The target is a halobacterial output domain-containing protein from Natrarchaeobius, possibly a single domain of it.

Target sequence: MGPGESTTVTIVQEISDRDGVRPTDLEPPLYEVVDTEALDALFRSSGDDTDTATVRLEFTYRGYTVSVTGPQEVEIEPTRRSAESSSD

The binder is a nanobody, numbered sequentially along its chain rather than by an antibody scheme.

Starting binder: QVQLVESGGGLVQAGGSLRLSCTASGRITDNYLMAWFRQAPGKEREFLATVVWRNDMTYYMDSVKGRFTISRDKGKNTVYLQMDSLKPEDTAVYYCTAIHTRRPGENYWGQGTQVTVSS

Predicted structure:
């Protein structure tokens, strides 16, 4: 992955790897779930600023909870409805 | 060129509500998103919410989801932030911004409006 990789590309690559499919075969495509141009623009803008602006977003896609804190800082976890934060 | 003017800030008691407005001079096209950020003294500037101008999709920071609502009025070239259930931790200068989705670095910021939440 070279410099300039977008947040959208990172998400698609990570989820396609986890699901064992090609990125072009993901259904539904990511752009049907989130506005991919807006997502990329928001994180590109915050990443250029030296005053440390903080942006964090979360959404659900293909049964995963996707948490984004930077252009290549993406956490992806399986989504569990009614899942509890448990100290078990 | 886009100039943004925020209004609606002020002093409010905890548990109260406040509505911020941000009016753009010049044309906001469908290639922009509008966003609200805030900055408390000594803290990092923090993203709160955004609305995509072309399709009205919204995204929220988890800490304000359910309490804050962003909306837009294309006819008035205005974006709003409705803030409910305000807490003293919400005290900050609130900034409106317009971010071009296709031209990197083309961002416009308002002057900020102070919101102070007393206990």
């Amino acid at each position: 992955m070279g410099p300039g990789e977008s947040t959208t590309v990172t998400i698609v690559q990570e989820i396609s790897d986890r699901d064992g499919v090609r990125p072009t075969d993901l259904e539904p495509p990511l752009y049907e779930v989130v506005d991919t141009e807006a997502l990329d623009a928001l994180f590109r803008s915050s990443g250029d600023d030296t005053d440390t602006a903080t942006v964090r977003l979360e959404f659900t896609y293909r049964g995963y909870t996707v948490s984004v804190t930077g252009p290549q800082e993406v956490e992806i976890e399986p989504t569990r409805r009614s899942a509890e934060s448990s100290s078990d | 060129q886009v100039q943004l003017v925020e209004s609606g800030g002020g002093l409010v008691q905890a548990g109260g509500s406040l509505r911020l407005s941000c009016t753009a001079s010049g044309r906001i096209t469908d290639n922009y998103l509008m966003a609200w950020f805030r900055q408390a003294p000594g803290k990092e500037r923090e993203f709160l919410a955004t609305v995509v101008w072309r399709n009205d999709m919204t995204y929220y920071m988890d800490s304000v989801k359910g309490r804050f609502t962003i909306s837009r009025d294309k006819g008035k070239n205005t974006v709003y932030l409705q803030m409910d259930s305000l807490k003293p931790e919400d005290t900050a200068v609130y900034y409106c911004t317009a971010i071009h989705t296709r031209r990197p670095g083309e961002n416009y910021w308002g002057q900020g409006t102070q919101v102070t939440v007393s206990s």

The target's site combines a helical stretch (E37, A38, L39, A41, L42), a strand (V55 to E58) and nearby loops (V34, D35, R44, S45). Every structure and outcome here is a model's prediction, not a laboratory measurement. Each candidate is built from, and compared with, the best design so far, called the incumbent.

## Candidate 1

Problem: The binder's R54, in CDR2, forms salt bridges with target D35 and E37, and its P104, in CDR3, rests against target R44. Would R54L/P104T make the modelled complex more or less stable?

Solution: Less stable. No reliable pose emerges. Losing a positive charge beside two acids is a plausible cause, though P104T may contribute.

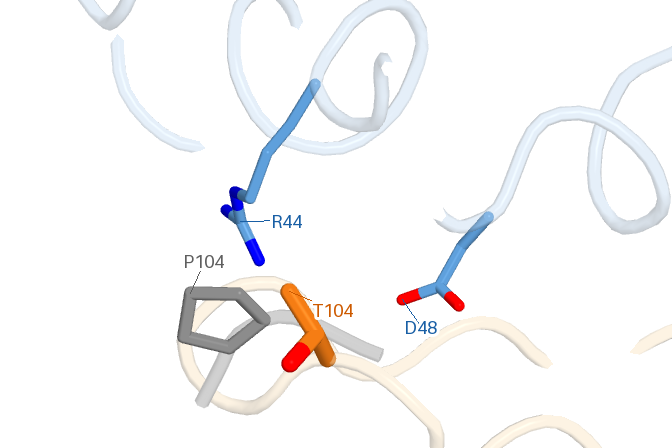
P104T near target R44 and D48, with the old side chain gray, the new one orange and target residues blue. The close-ups each come from a single predicted structure, whose polar contacts are dashed; the description keeps to bonds found in a majority of the models.

## Candidate 2

Problem: Besides R54's salt bridges, the binder has Y59 in CDR2, which touches target V34 and hydrogen-bonds to the D35 backbone. Is R54W/Y59F predicted to bind more strongly?

Solution: No, it appears to bind more weakly, and its placement is uncertain. Both substitutions remove polar groups that engaged the target, so either could be responsible.

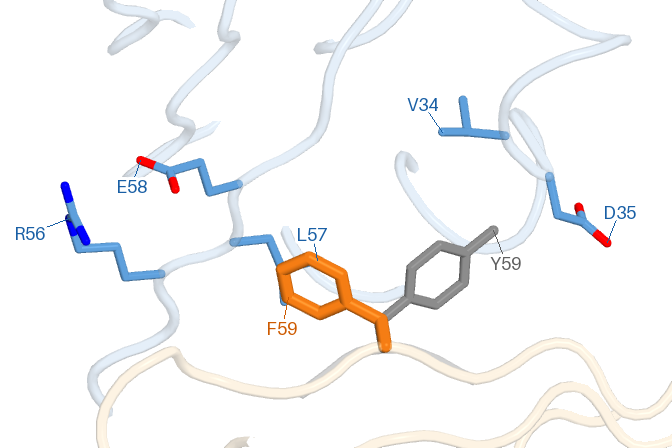
Y59F laid onto the incumbent's pose, near target V34, D35 and L57.

## Candidate 3

Problem: Binder Y59 meets target V34 and D35, while H100, in CDR3, grazes target A41 and R44. What is the expected affinity change for Y59V/H100Y?

Solution: A decrease, with no dependable pose. Valine may be too short to replace the ring, but its effect cannot be separated from that of H100Y.

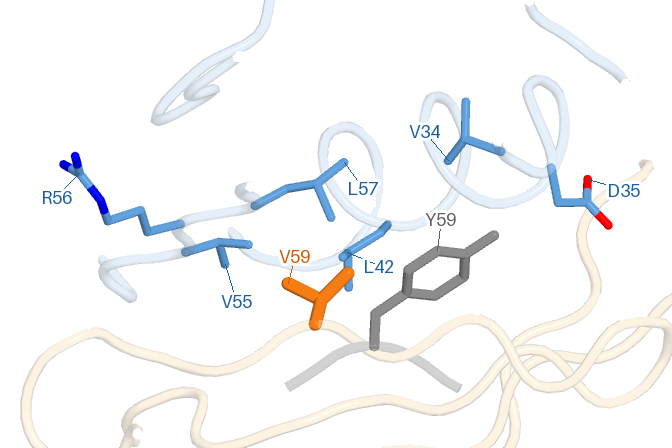
Y59V with target V34, D35 and L57.

## Candidate 4

Problem: The binder's M57, in CDR2, only brushes target V34 and D35, the residues Y59 contacts. Assess whether M57R/Y59W damages predicted binding.

Solution: It doesn't; predicted binding improves greatly, and this becomes the incumbent. Binder R57 forms salt bridges with target D35 and E37, while W59 spreads over target V34, D35, A38, L39 and L57. Complementary charge and a broader nonpolar surface probably both help.

The pose also shifts. In the binder's framework, F37 gains target L42, and E44 trades its hydrogen bond to target T54 for packing there and a salt bridge with target R56. Binder F47 loses target V55 and its backbone bond to T54.

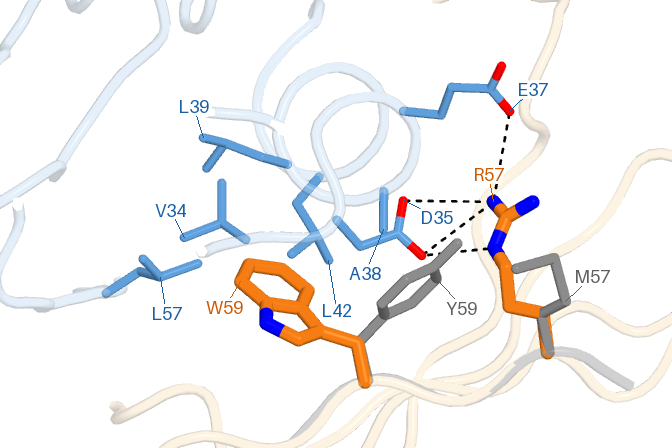
M57R/Y59W with target V34, D35, E37, A38, L39 and L57, the old binder laid onto the new pose.

## Candidate 5

Problem: Binder L33, in CDR1, sits against target A38, and T101, in CDR3, makes a backbone hydrogen bond with target R44. Does L33W/T101S leave predicted affinity intact?

Solution: No, predicted affinity drops. S101 keeps the bond, but W33 lies against target E37 and A41 instead of A38, and binder I99 loses target A41. The bulky ring may crowd its neighbor off the helix.

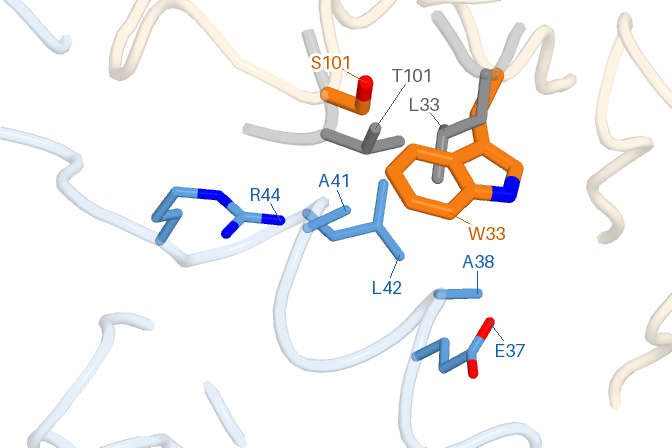
L33W/T101S with target E37, A38, A41 and R44.

## Candidate 6

Problem: Binder A35, in CDR1, lightly touches target L42, and P104 leans on target R44. Is A35L/P104E predicted to bind less or more avidly than the incumbent?

Solution: Less avidly. E104 still lies against R44, but L35 finds no lasting contact. Binder F47 loses target L42 and W59 loses target L39, suggesting that leucine disturbs the surrounding packing.

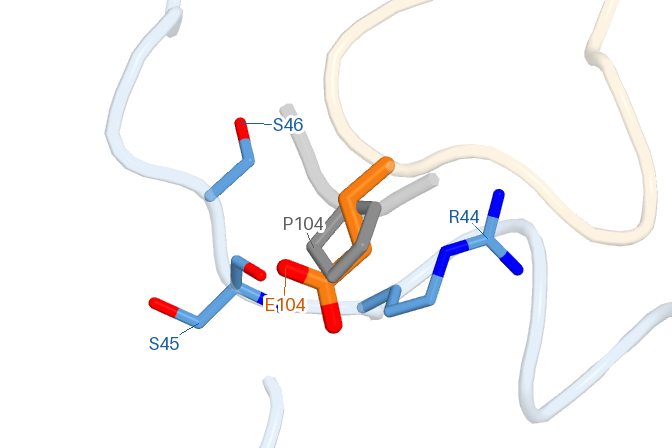
P104E beside target R44, S45 and S46.

## Candidate 7

Problem: Binder L33 contacts target A38, and T101 bonds through the backbone to target R44. Would L33E/T101I make the modelled complex more or less stable?

Solution: Much less stable, with no trustworthy pose. Glutamate would put a negative charge against a nonpolar patch near target E37, a likely penalty, although T101I may also matter.

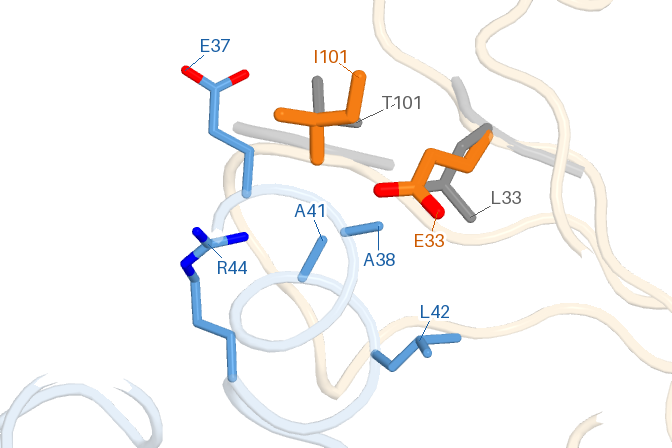
L33E/T101I laid onto the incumbent's pose, near target E37, A38, A41 and R44.

## Candidate 8

Problem: The binder's L33 rests on target A38, and its R57 pairs with target D35 and E37. Is L33Y/R57E predicted to bind more strongly?

Solution: No, it appears to bind far more weakly, and the model cannot place it reliably. Reversing the charge probably turns attraction into repulsion. Tyrosine's share is unknown.

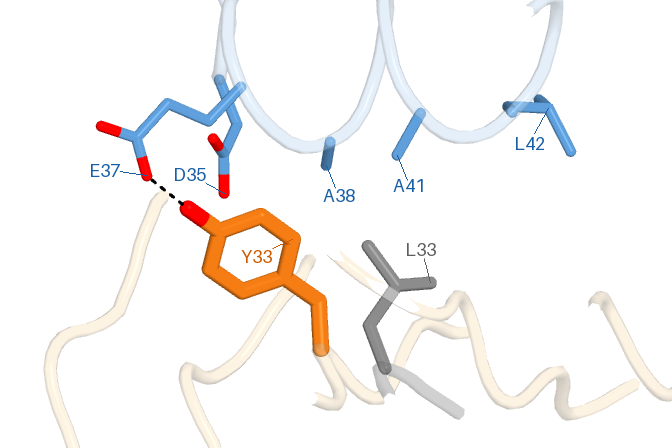
L33Y near target E37, A38, A41 and L42.

## Candidate 9

Problem: Binder L33 covers target A38, while T101 holds a backbone bond to target R44. What is the expected affinity change for L33G/T101S?

Solution: A large decrease, with no settled pose. Serine kept that bond in candidate 5, and the fall is steeper here, which points toward glycine leaving the helix uncovered.

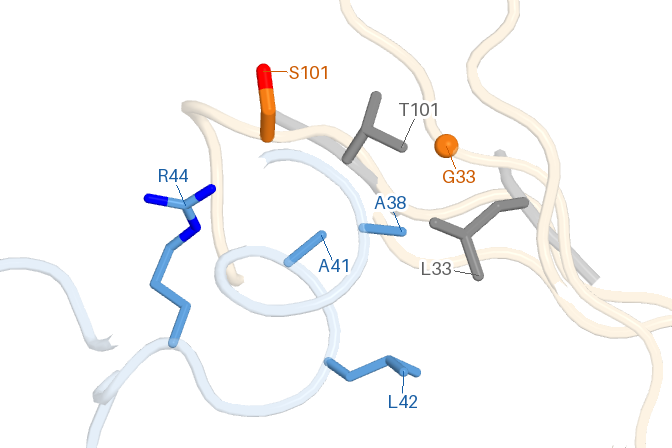
L33G/T101S with target A38, A41, L42 and R44.

## Candidate 10

Problem: Binder W59 spans target V34, D35, A38, L39 and L57, and I99, in CDR3, lies on target A41 and L42. Assess whether W59K/I99V damages predicted binding.

Solution: It does; predicted binding suffers badly, and the pose is uncertain. Both substitutions remove nonpolar surface, and lysine's charge near target D35 seems not to compensate.

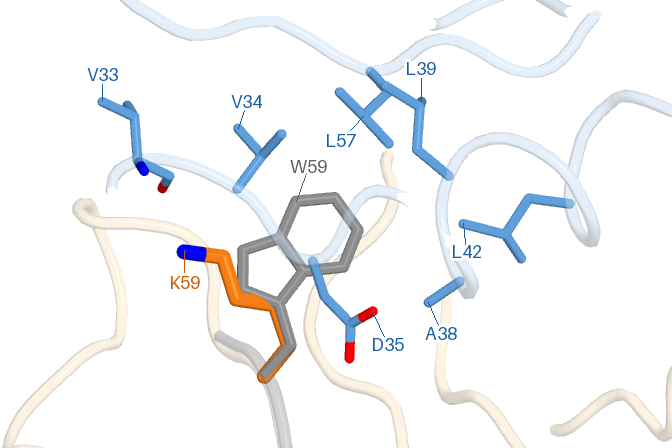
W59K laid onto the incumbent's pose, near target V34, D35, A38, L39 and L57.

## Candidate 11

Problem: Binder A35 just reaches target L42, and G105, in CDR3, skims target S45. Does A35G/G105P leave predicted affinity intact?

Solution: No, predicted affinity drops. G35 has no consistent contact. P105 settles against target R44 and S45, but binder P104 loses R44. Consecutive prolines may reshape the loop, merely exchanging one contact for another.

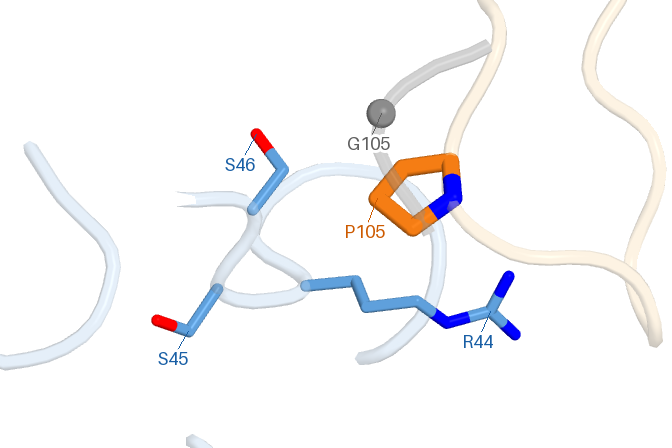
G105P beside target R44, S45 and S46.

## Candidate 12

Problem: Binder L33 meets target A38, and R57 bridges target D35 and E37. Is L33F/R57G predicted to bind less or more avidly than the incumbent?

Solution: Far less avidly, with no convincing pose. Glycine cannot make either salt bridge, which may be explanation enough, so this says little about phenylalanine alone.

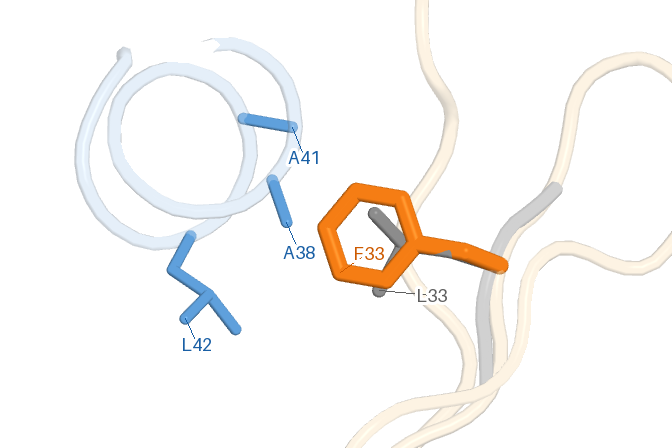
L33F laid onto the incumbent's pose, near target A38, A41 and L42.

## Candidate 13

Problem: Binder R57 engages target D35 and E37, and T101 has its backbone bond with target R44. Would R57G/T101H make the modelled complex more or less stable?

Solution: Much less stable, again without a reliable pose. R57G fares badly with two different partner substitutions, strengthening the inference that the arginine matters.

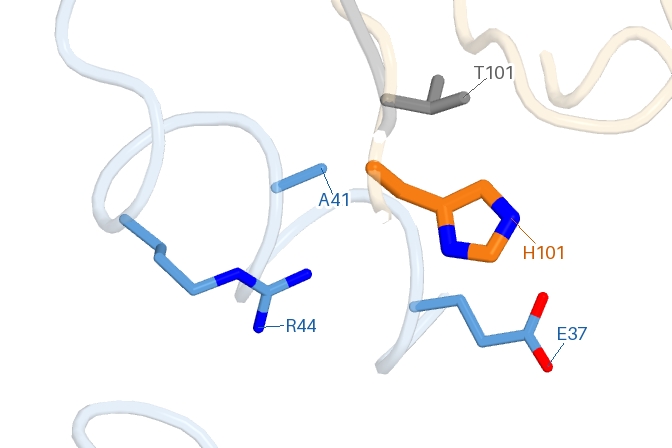
T101H near target E37, A41 and R44.

## Candidate 14

Problem: Binder T50, in CDR2, grazes target A38, and I99 presses on target A41 and L42. Is T50G/I99Y predicted to bind more strongly?

Solution: No, it appears to bind far more weakly. G50 makes no steady contact, and Y99 keeps L42 but loses A41. Binder L33 and W59 both gain target L42, so the contacts do not readily explain so large a fall.

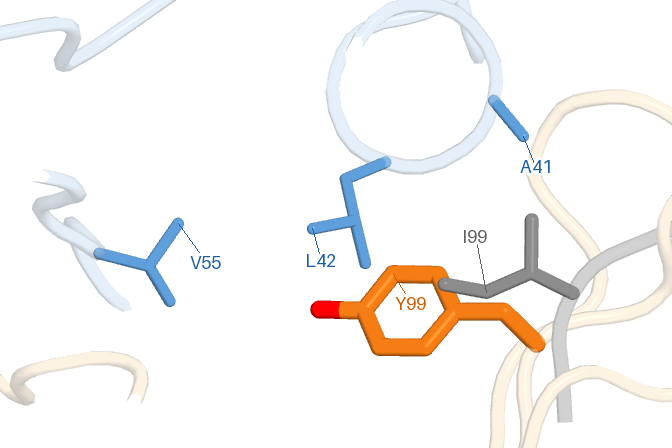
I99Y with target A41, L42 and V55.

## Candidate 15

Problem: The binder's L33 lies on target A38, and its A35 brushes target L42. What is the expected affinity change for L33R/A35E?

Solution: A large decrease, with no dependable placement. Both new charges would face the helix's nonpolar side, where shedding their surrounding water is probably costly.

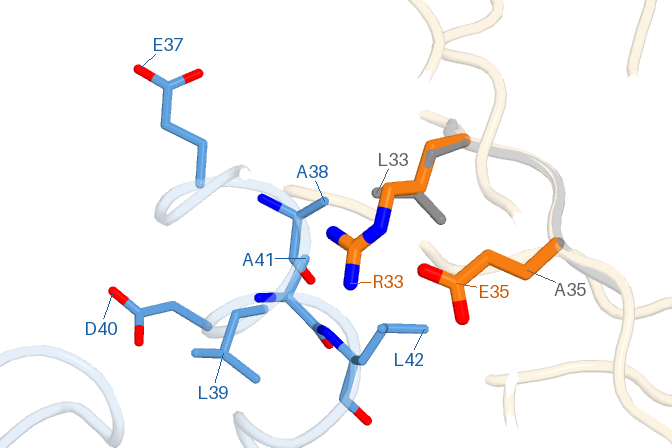
L33R/A35E laid onto the incumbent's pose, near target E37, A38, A41 and L42.

## Candidate 16

Problem: Binder W59 covers target V34, D35, A38, L39 and L57, while T101 bonds to target R44. Assess whether W59Y/T101D damages predicted binding.

Solution: It does; predicted binding suffers greatly, and no clear pose remains. The original tyrosine probably covers less of this patch, even with binder R57 present, though aspartate could share the blame.

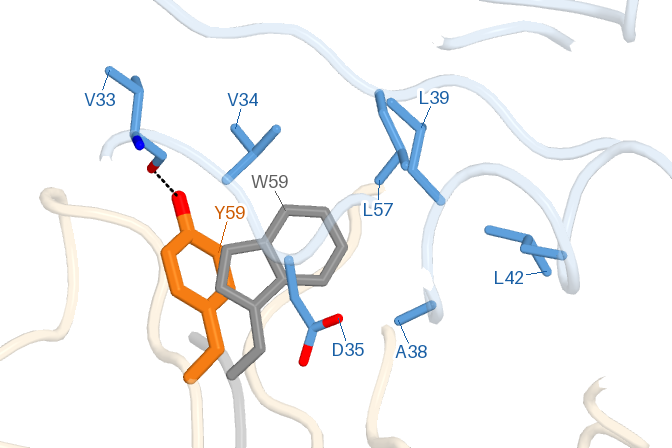
W59Y with target V34, D35, A38, L39 and L57.

## Candidate 17

Problem: Binder P104 rests on target R44, and N107, also in CDR3, only skims target S46. Does P104A/N107F leave predicted affinity intact?

Solution: Yes, predicted affinity is about the same, and the incumbent stays. A104 lightly touches target R44, S45 and S46, while F107 finds no regular partner. This part of the loop seems to contribute little.

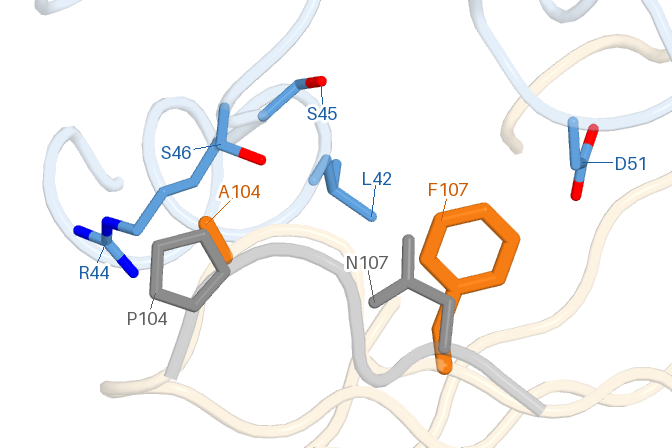
P104A/N107F near target R44, S45 and S46.

## Candidate 18

Problem: Binder W59 lies across target V34, D35, A38, L39 and L57, whereas H100 hardly touches target R44. Is W59Y/H100N predicted to bind less or more avidly than the incumbent?

Solution: Far less avidly, with an uncertain pose. W59Y now accompanies a large loss twice, here with a change at a marginal contact, suggesting that tryptophan's larger ring system is important.

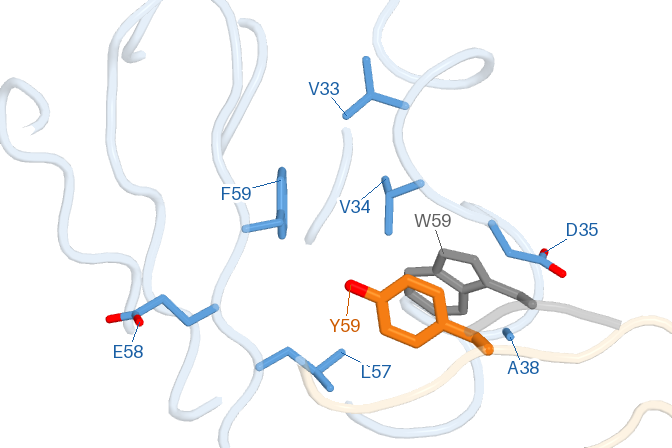
W59Y near target V34, D35, A38 and L57.

## Candidate 19

Problem: Binder L33 contacts target A38, and G105 grazes target S45. Would L33M/G105Q make the modelled complex more or less stable?

Solution: More stable, and this becomes the incumbent. M33 reaches target A38, A41 and L42, while Q105 has no lasting contact. Binder P104 gains target S45, and binder E44 stops packing against target T54. Methionine's slim, flexible chain may follow the helix better than leucine or a ring, though glutamine could help by reshaping CDR3.

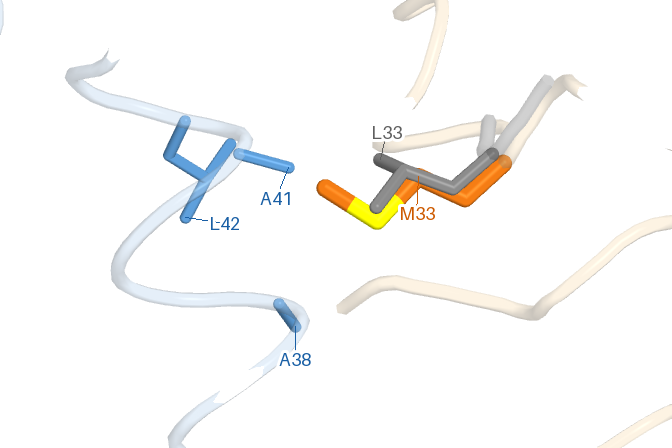
L33M with target A38, A41 and L42.

## What the target wants

The best design is candidate 19, carrying L33M/M57R/Y59W/G105Q. It is predicted to bind far better than the start, with moderate confidence in its interface.

Final binder: QVQLVESGGGLVQAGGSLRLSCTASGRITDNYMMAWFRQAPGKEREFLATVVWRNDRTWYMDSVKGRFTISRDKGKNTVYLQMDSLKPEDTAVYYCTAIHTRRPQENYWGQGTQVTVSS

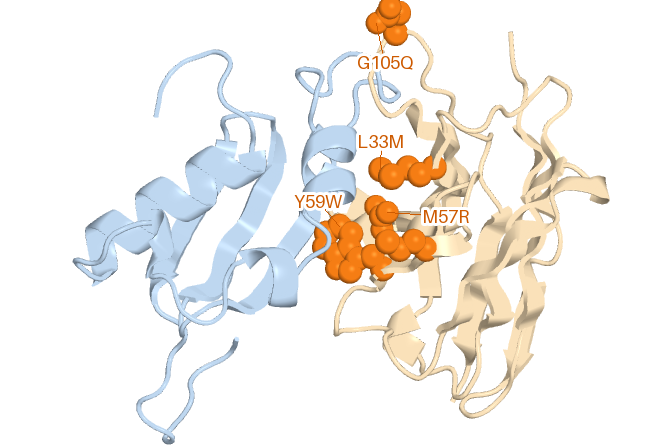
The final complex, with the target pale blue, the binder pale orange and side chains that differ from the start as orange spheres.

Substitutions always came in pairs, so individual preferences are inferences. In CDR2, the predictions favor arginine at binder position 57, facing target D35 and E37, and tryptophan at 59, covering target V34, A38, L39 and L57. Along the target's A38, A41 and L42, they favor nonpolar side chains of moderate size: methionine at binder position 33 and isoleucine at 99, with alanine kept at 35.

The binder's framework completes the modelled interface. Its F37, F47, M61 and W109 together cover target L42, V55 and L57. Its R45 and F47 form backbone hydrogen bonds with target R56, which also makes a salt bridge with binder E44. In CDR3, T101 keeps its backbone bond to target R44, while positions 104 and 107 appear more tolerant.

The predictions argue against glycine or an acid at binder position 57, a smaller side chain at 59, and charges, rings or glycine at 33 where the binder meets the helix's nonpolar face.